Biochemist: The target is a response regulator transcription factor from Actinomycetes, possibly a single domain of it.

Target sequence: MTERLMDLVSTGRATASPDPRLDRLSEREVEVLTRVGLGETNDEIASALHLSPATARTYVSRILAKLSARDRPELVVIAHRSGLVR

Starting nanobody, numbered sequentially along its chain: QVQLVESGGGSVQAGGSLRLSCAASGSTYEIIVMGWFRQAPGKEREGVAALLVPLGRTYYANSVKGRFTVSLDNAKNTVYLQMNSLKPEDTALYYCAAALLYSSGSLSPSKYDYWGQGTQVTVSA

Structure prediction before any mutation:
Amino acid sequence: MTERLMDLVSTGRATASPDPRLDRLSEREVEVLTRVGLGETNDEIASALHLSPATARTYVSRILAKLSARDRPELVVIAHRSGLVR
Amino acid sequence: QVQLVESGGGSVQAGGSLRLSCAASGSTYEIIVMGWFRQAPGKEREGVAALLVPLGRTYYANSVKGRFTVSLDNAKNTVYLQMNSLKPEDTALYYCAAALLYSSGSLSPSKYDYWGQGTQVTVSA
């Protein structure tokens, strides 16, 4: 059960309770998903996290598999619905 | 535009308990991570506990794991640090901090954007 500190005062933020699939993600994968949700490209993610672009692409592929998401736009939706991105 | 105010500090004997509070105000809807940090005299500020708010994930320094619990109270926009089985080495100025973006290493002070003024915890033998 996850409680949200700021639900009562939030405007425009309608995040639901946690998606249980997100529990499968490592710390780095949550970090990558956050940046996908911000609209960053693999090159931008690689630069921000000090990875190669190939490594960033591998993380995105792992996240897609773990979340049973079909593509990057679905990851963006998941990041926003979970509240990882405003 | 986030303000954080800690309270609940004080003096306690070893083995005792305290609960710290961190009340958040301002643009609180932007907060993604809440963290607790501490700094003892002559030491660097160190992470104690953190809460990734959207996912409910908690993080603890090894030195406090099993003794400290971070939680939140939706009704009061307040994050707590319950400190049990306190030891003299827990004596420090405790800070609440908030981050607007999740990064790995949630116990690193450099990852946090807003800081409270601190509340003193003193644990005597």

Structural biologist: All the structures and outcomes here are computed predictions, and none is a measurement.

Biochemist: The first design changes the binder's serine 104 to aspartate, in CDR3. What does the serine touch?

Structural biologist: It rests against the target's Glu27 and hydrogen-bonds to Glu31 through both backbone and side chain. The edit is strongly disfavored by the calculation, which finds no reliable placement for the binder. Aspartate probably suffers from bringing a negative charge beside those glutamates.

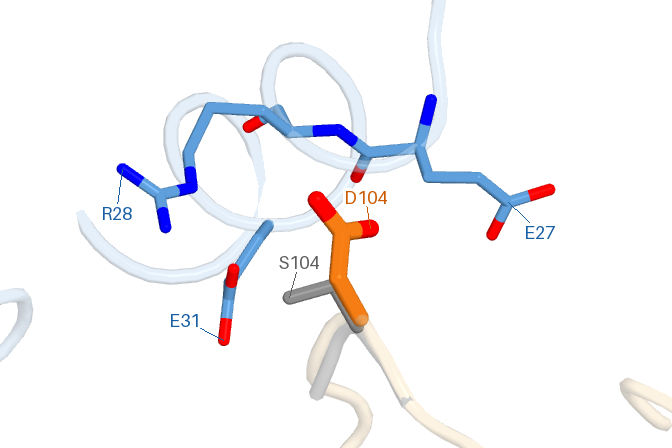
Serine 104 to aspartate, overlaid on the parent's pose near Glu27, Arg28 and Glu31, with the old side chain gray, the new one orange and target residues blue. In every panel, a dashed line is a polar contact in that particular model; the discussion ignores those that don't recur across predictions.

Biochemist: What about leucine 101 to valine, also in CDR3?

Structural biologist: The leucine lies against Thr34 on a target helix. With valine, predicted binding is weaker. The binder repositions, and Val101 only grazes the target's Thr34 and Leu38, so it seems too short to fill the space.

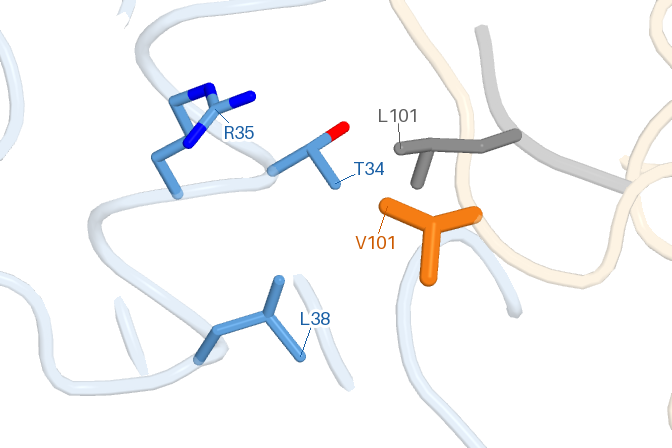
Leucine 101 to valine, with the target's Thr34, Arg35 and Leu38.

Biochemist: And isoleucine 32 to methionine, in CDR1?

Structural biologist: The isoleucine just brushes the target's Arg13, Gly83 and Leu84. The modelled interface deteriorates sharply. Met32 meets the target's Arg86, but the binder moves and its Leu101 leaves Thr34. Isoleucine's compact, branched shape may support the loop in a way that flexible methionine cannot.

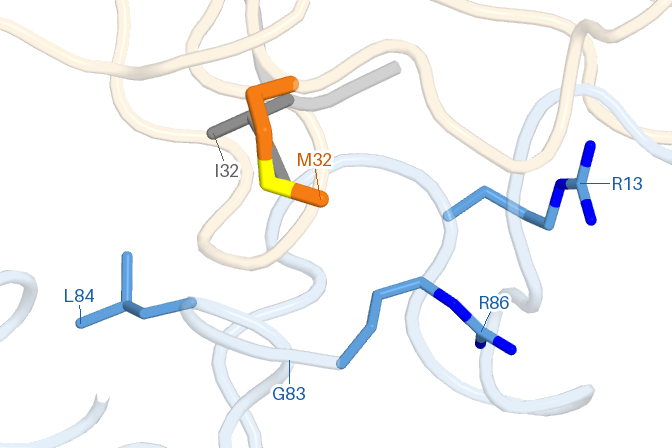
Isoleucine 32 to methionine, with the target's Arg13, Gly83, Leu84 and Arg86.

Biochemist: Suppose we change leucine 101 to phenylalanine, at that contact with the target's Thr34.

Structural biologist: The prediction is essentially unchanged, and the leucine stays. In an adjusted pose, the ring reaches the target's Thr34, Arg35 and Leu38. There is evidently room for a larger hydrophobic group, but the wider contact brings no clear gain.

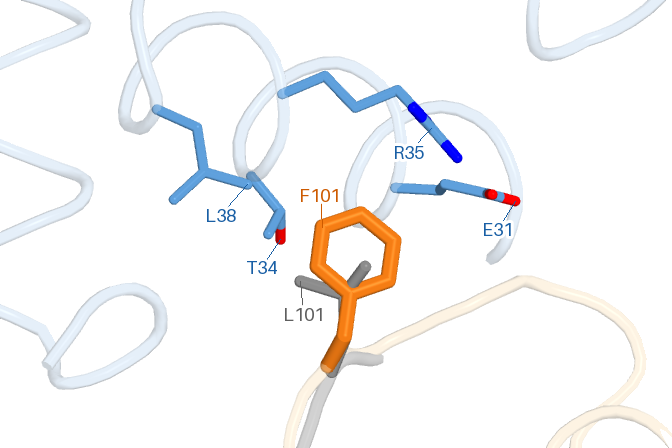
Leucine 101 to phenylalanine, with the target's Glu31, Thr34, Arg35 and Leu38.

Biochemist: What does tyrosine 102 to phenylalanine do?

Structural biologist: This CDR3 tyrosine hydrogen-bonds to the target's Glu27 and lies across Glu27, Val30 and Glu31. The design comes out ahead in the prediction and becomes the parent sequence. The binder settles differently, and Phe102 covers the same residues without the hydrogen bond. The ring appears to be what counts, and the hydroxyl may not repay the cost of shedding its water.

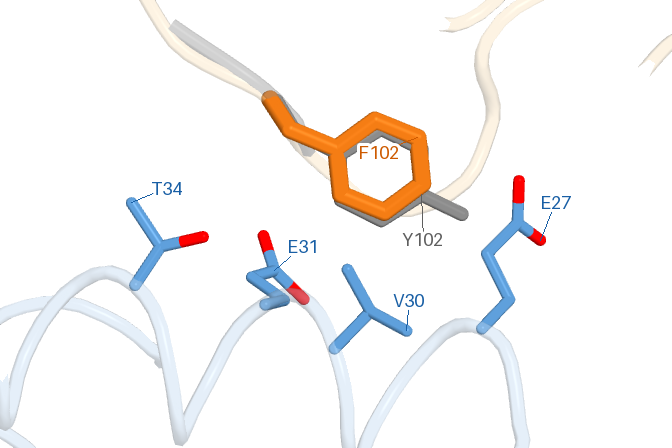
Tyrosine 102 to phenylalanine, with the target's Glu27, Val30, Glu31 and Thr34.

Biochemist: With Phe102 in place, how does glycine 105 to arginine fare?

Structural biologist: The glycine, in CDR3, makes a backbone hydrogen bond to the target's Glu27. Arginine is predicted to boost binding, so it joins Phe102 in the parent sequence. Arg105 has no persistent target contact itself. In the altered pose, however, the binder's Arg57 gains a salt bridge to Glu27, Tyr59 a hydrogen bond to Glu27, and Ser103 one to Glu31. The benefit looks indirect, perhaps through loop shape or added positive charge near an acidic surface.

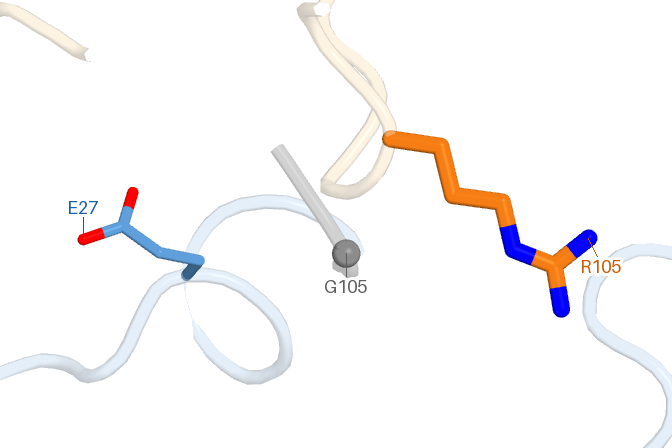
Glycine 105 to arginine, with the target's Glu27.

Biochemist: Now take serine 104 to phenylalanine. Is the serine still against the target's Glu27 and bonded to Glu31?

Structural biologist: It is, and this design falls behind in the prediction. The binder shifts, with Phe104 touching the target's Glu27 and Arg28. The backbone bond to Glu31 survives, but the side-chain bond is gone. Together with the aspartate result, this suggests a site for a small, neutral hydrogen-bond donor.

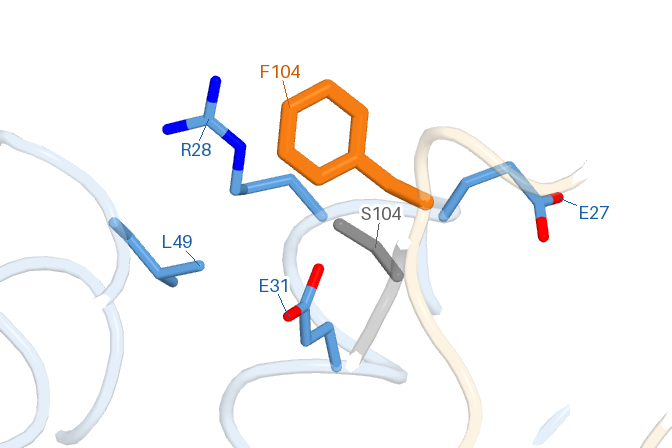
Serine 104 to phenylalanine, with the target's Glu27, Arg28, Glu31 and Leu49.

Biochemist: What happens next door, with serine 103 to lysine?

Structural biologist: That serine hydrogen-bonds to the target's Glu31. Lysine is predicted to diminish binding. It leans on Glu31 without forming a salt bridge, and the pose changes. The binder's Arg105 and Ser106 gain hydrogen bonds to Glu27, but Arg57 loses its salt bridge there, Leu55 leaves the target's Val30, and Tyr29 loses its backbone bond to the target's Arg86. Those losses plausibly outweigh the gains, so complementary charge alone seems insufficient.

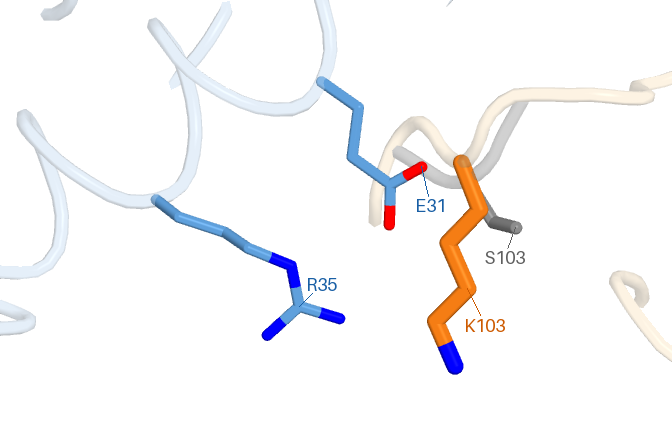
Serine 103 to lysine, with the target's Glu31 and Arg35.

Biochemist: In CDR1, what comes of tyrosine 29 to phenylalanine?

Structural biologist: The tyrosine sits against Arg86, the target's last residue, with a backbone hydrogen bond to it. Predicted binding is about the same, and the parent sequence is kept. Phe29 still touches Arg86, though the binder moves and the backbone bond disappears. Neither that bond nor the hydroxyl seems essential.

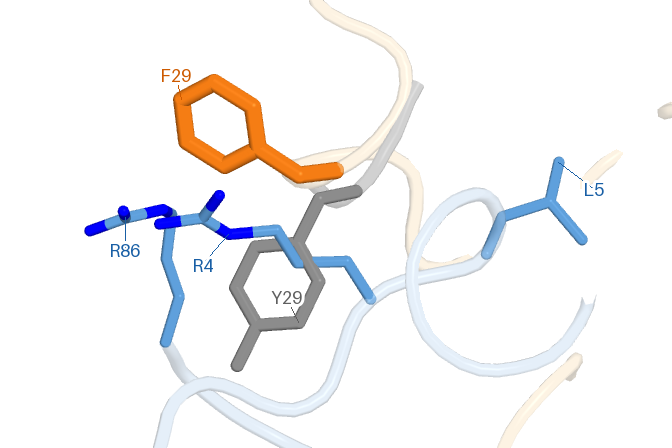
Tyrosine 29 to phenylalanine, with the old binder overlaid on the new pose near the target's Arg4, Leu5 and Arg86.

Biochemist: How about leucine 52 to proline, in CDR2?

Structural biologist: Leu52 makes a hydrophobic contact with Leu84, in a loop at the target's end. The calculation heavily disfavors proline and gives no trustworthy binding arrangement. Proline lacks leucine's reach, and it may also distort the backbone at the start of CDR2.

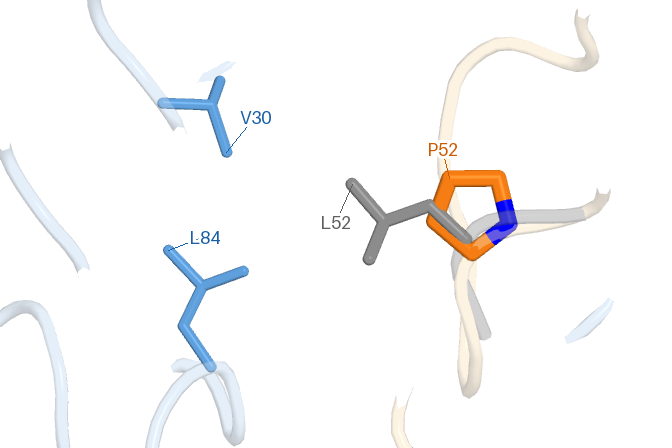
Leucine 52 to proline, overlaid on the parent's pose near the target's Val30 and Leu84.

Biochemist: And isoleucine 32 to asparagine?

Structural biologist: In the current parent sequence, Ile32 rests against the target's Arg86. Predicted binding is much weaker with asparagine. The binder reorients, and Asn32 hydrogen-bonds to the backbone of the target's Leu84 instead. Since methionine also does poorly, the position seems to need isoleucine's shape as well as its hydrophobicity.

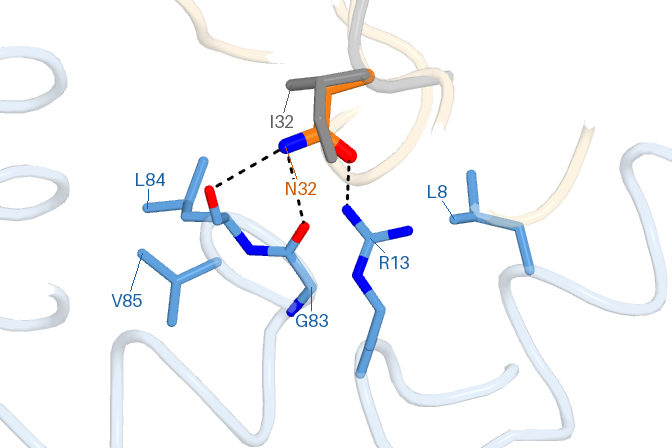
Isoleucine 32 to asparagine, with the old binder overlaid on the new pose near the target's Leu8, Arg13, Gly83, Leu84 and Val85.

Biochemist: What is the effect of tyrosine 59 to asparagine, in CDR2?

Structural biologist: Tyr59 both touches the target's Glu27 and hydrogen-bonds to it. The design comes out roughly level in the prediction and is not carried forward. Asn59 makes no lasting contact, and as the binder moves, its Leu55 leaves the target's Val30 and its Leu101 leaves Thr34. The contacts don't explain why this costs so little.

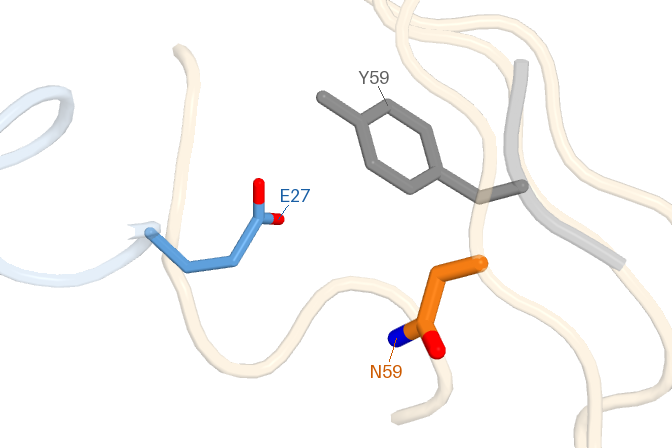
Tyrosine 59 to asparagine, with the target's Glu27.

Biochemist: In the same loop, consider leucine 55 to phenylalanine.

Structural biologist: The leucine nestles among the target's Leu22, Val30 and Leu84, a hydrophobic patch. The modelled interface deteriorates. Phe55 reaches the same residues, but the binder is displaced and its Leu52 loses contact with Leu84. The ring is probably too bulky to share the patch with that neighbor.

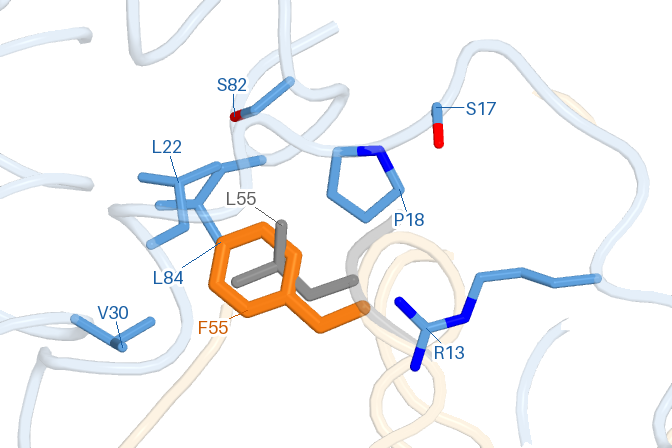
Leucine 55 to phenylalanine, with the target's Arg13, Ser17, Pro18, Leu22, Val30, Ser82 and Leu84.

Biochemist: Where does arginine 57 to proline lead?

Structural biologist: This CDR2 arginine hydrogen-bonds to the target's backbone at Leu22 and Leu25, and lies along Glu27, forming a salt bridge. The design comes out far behind in the prediction, with no dependable bound structure. Proline can supply neither the charge nor the hydrogen bonds, and it may bend the loop too. This edit cannot separate those effects.

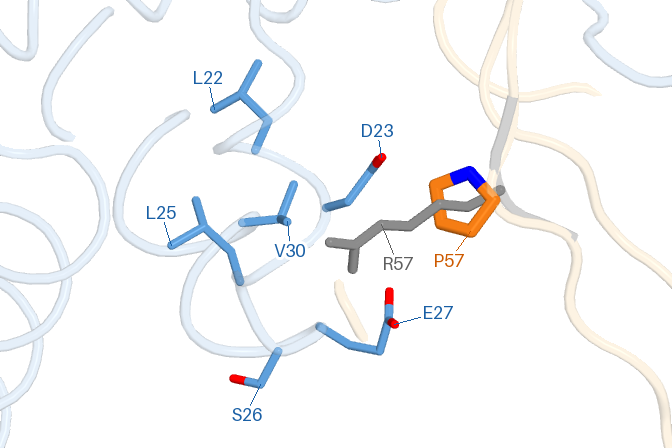
Arginine 57 to proline, overlaid on the parent's pose near the target's Leu22, Asp23, Leu25, Ser26, Glu27 and Val30.

Biochemist: What about leucine 101 to tyrosine?

Structural biologist: Leu101 now contacts both Thr34 and Leu38 of the target. Tyrosine is disfavored by the calculation. It keeps Leu38 but lets go of Thr34. Phenylalanine is tolerated here, so the hydroxyl may be the difficulty, although the two edits have different parent sequences.

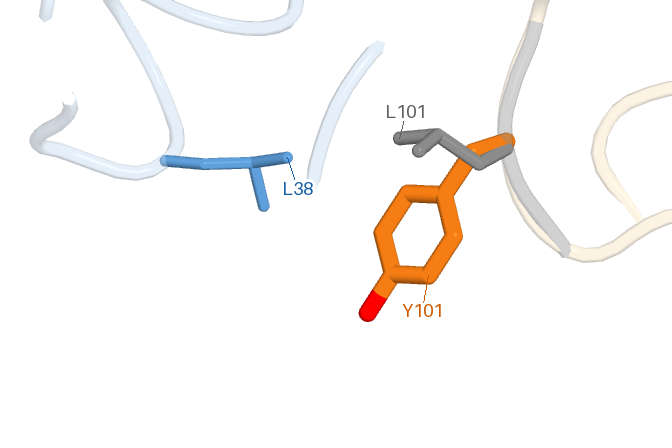
Leucine 101 to tyrosine, with the old binder overlaid on the new pose near the target's Leu38.

Biochemist: And tyrosine 29 to glutamate, where the ring and backbone both engage the target's Arg86?

Structural biologist: The edit makes little difference to predicted binding, so the tyrosine remains. In a shifted pose, Glu29 retains the backbone hydrogen bond to Arg86, but no longer lies against it and forms no salt bridge. With both phenylalanine and glutamate accepted, this position looks permissive.

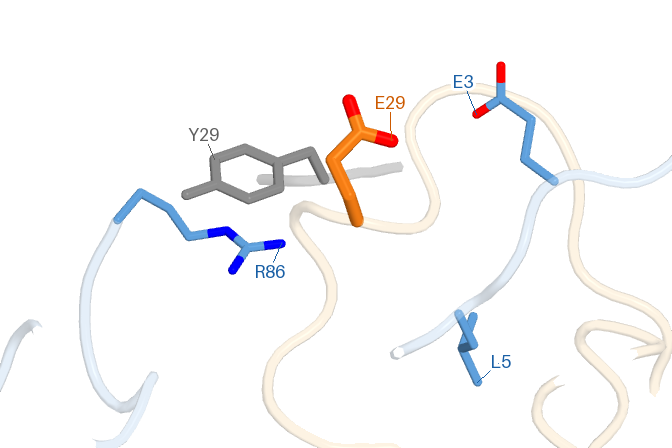
Tyrosine 29 to glutamate, with the target's Glu3, Leu5 and Arg86.

Biochemist: How does leucine 101 to alanine turn out, at the contact with the target's Thr34 and Leu38?

Structural biologist: It is predicted to diminish binding greatly. The binder changes position, and Ala101 has no consistent contact with the target. Valine already falls short and alanine is smaller still, which suggests that this side chain needs length to reach the helix.

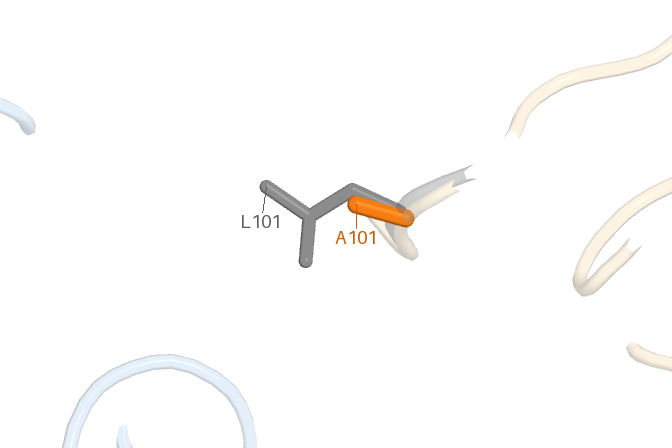
Leucine 101 to alanine, with the old binder overlaid on the new pose and no target residue near enough to draw.

Biochemist: What about leucine 52 to isoleucine, where the leucine meets the target's Leu84?

Structural biologist: Predicted binding is far weaker, and the parent sequence stands. Ile52 makes no sustained target contact. The binder's Pro54 picks up Leu84 in the new pose, while Arg57 loses its salt bridge to the target's Glu27 and Tyr59 its hydrogen bond there. Isoleucine is the same size as leucine but branches nearer the backbone. As with proline, the changed shape may unsettle CDR2.

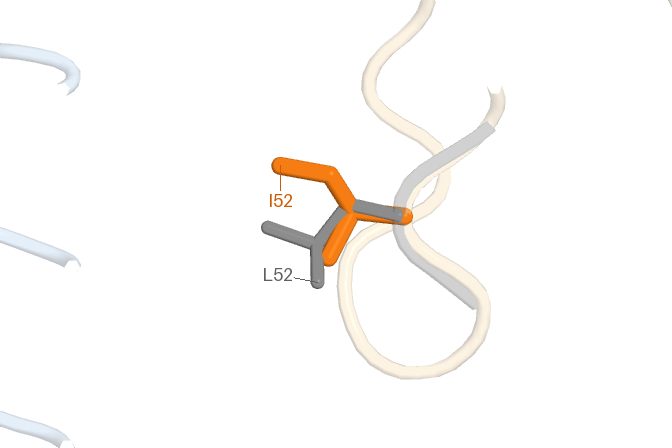
Leucine 52 to isoleucine, with the old binder overlaid on the new pose and no target residue near enough to draw.

Biochemist: Which design is best overall?

Structural biologist: The one carrying tyrosine 102 to phenylalanine and glycine 105 to arginine. It is favored over the starting design by the calculation, though confidence in its modelled interface is only moderate.

Final sequence: QVQLVESGGGSVQAGGSLRLSCAASGSTYEIIVMGWFRQAPGKEREGVAALLVPLGRTYYANSVKGRFTVSLDNAKNTVYLQMNSLKPEDTALYYCAAALLFSSRSLSPSKYDYWGQGTQVTVSA

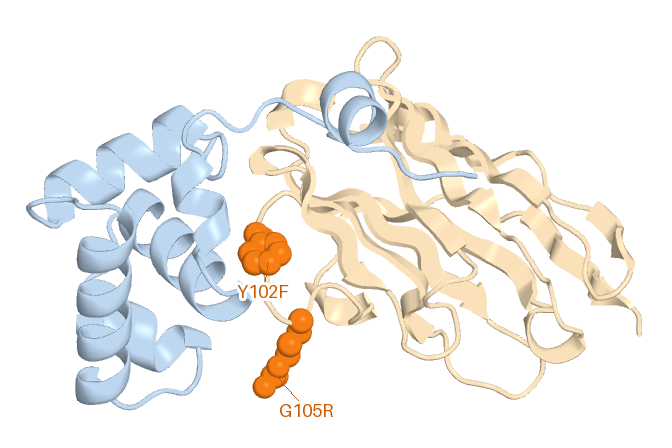
The whole final complex, with the target pale blue, the binder pale orange and the side chains that differ from the start as orange spheres.

Biochemist: So what does this target want from a binder?

Structural biologist: The predictions favor closely fitted hydrophobic side chains alongside polar partners for the target's Glu27 and Glu31. The target's patch of Leu22, Val30 and Leu84 suits leucines at binder positions 52 and 55, while isoleucine is preferred at 32, beside the target's Arg86. Position 101 needs a long nonpolar side chain, leucine or phenylalanine, for the target's Thr34 and Leu38. At 102, a plain aromatic ring is favored across the target's Glu27, Val30 and Glu31.

On the polar side, the binder's Arg57 ties Glu27 to the nearby target backbone, and small serines at 103 and 104 hydrogen-bond to Glu31. Arginine is favored at 105, apparently indirectly, while positions 29 and 59 tolerate the changes tried.

The predictions argue against negative charge or bulk at 104, lysine at 103, short side chains or tyrosine at 101, and phenylalanine at 55. They also disfavor proline at 52 or 57, and even seemingly mild swaps at 32 and 52, where shape appears to matter as much as hydrophobicity.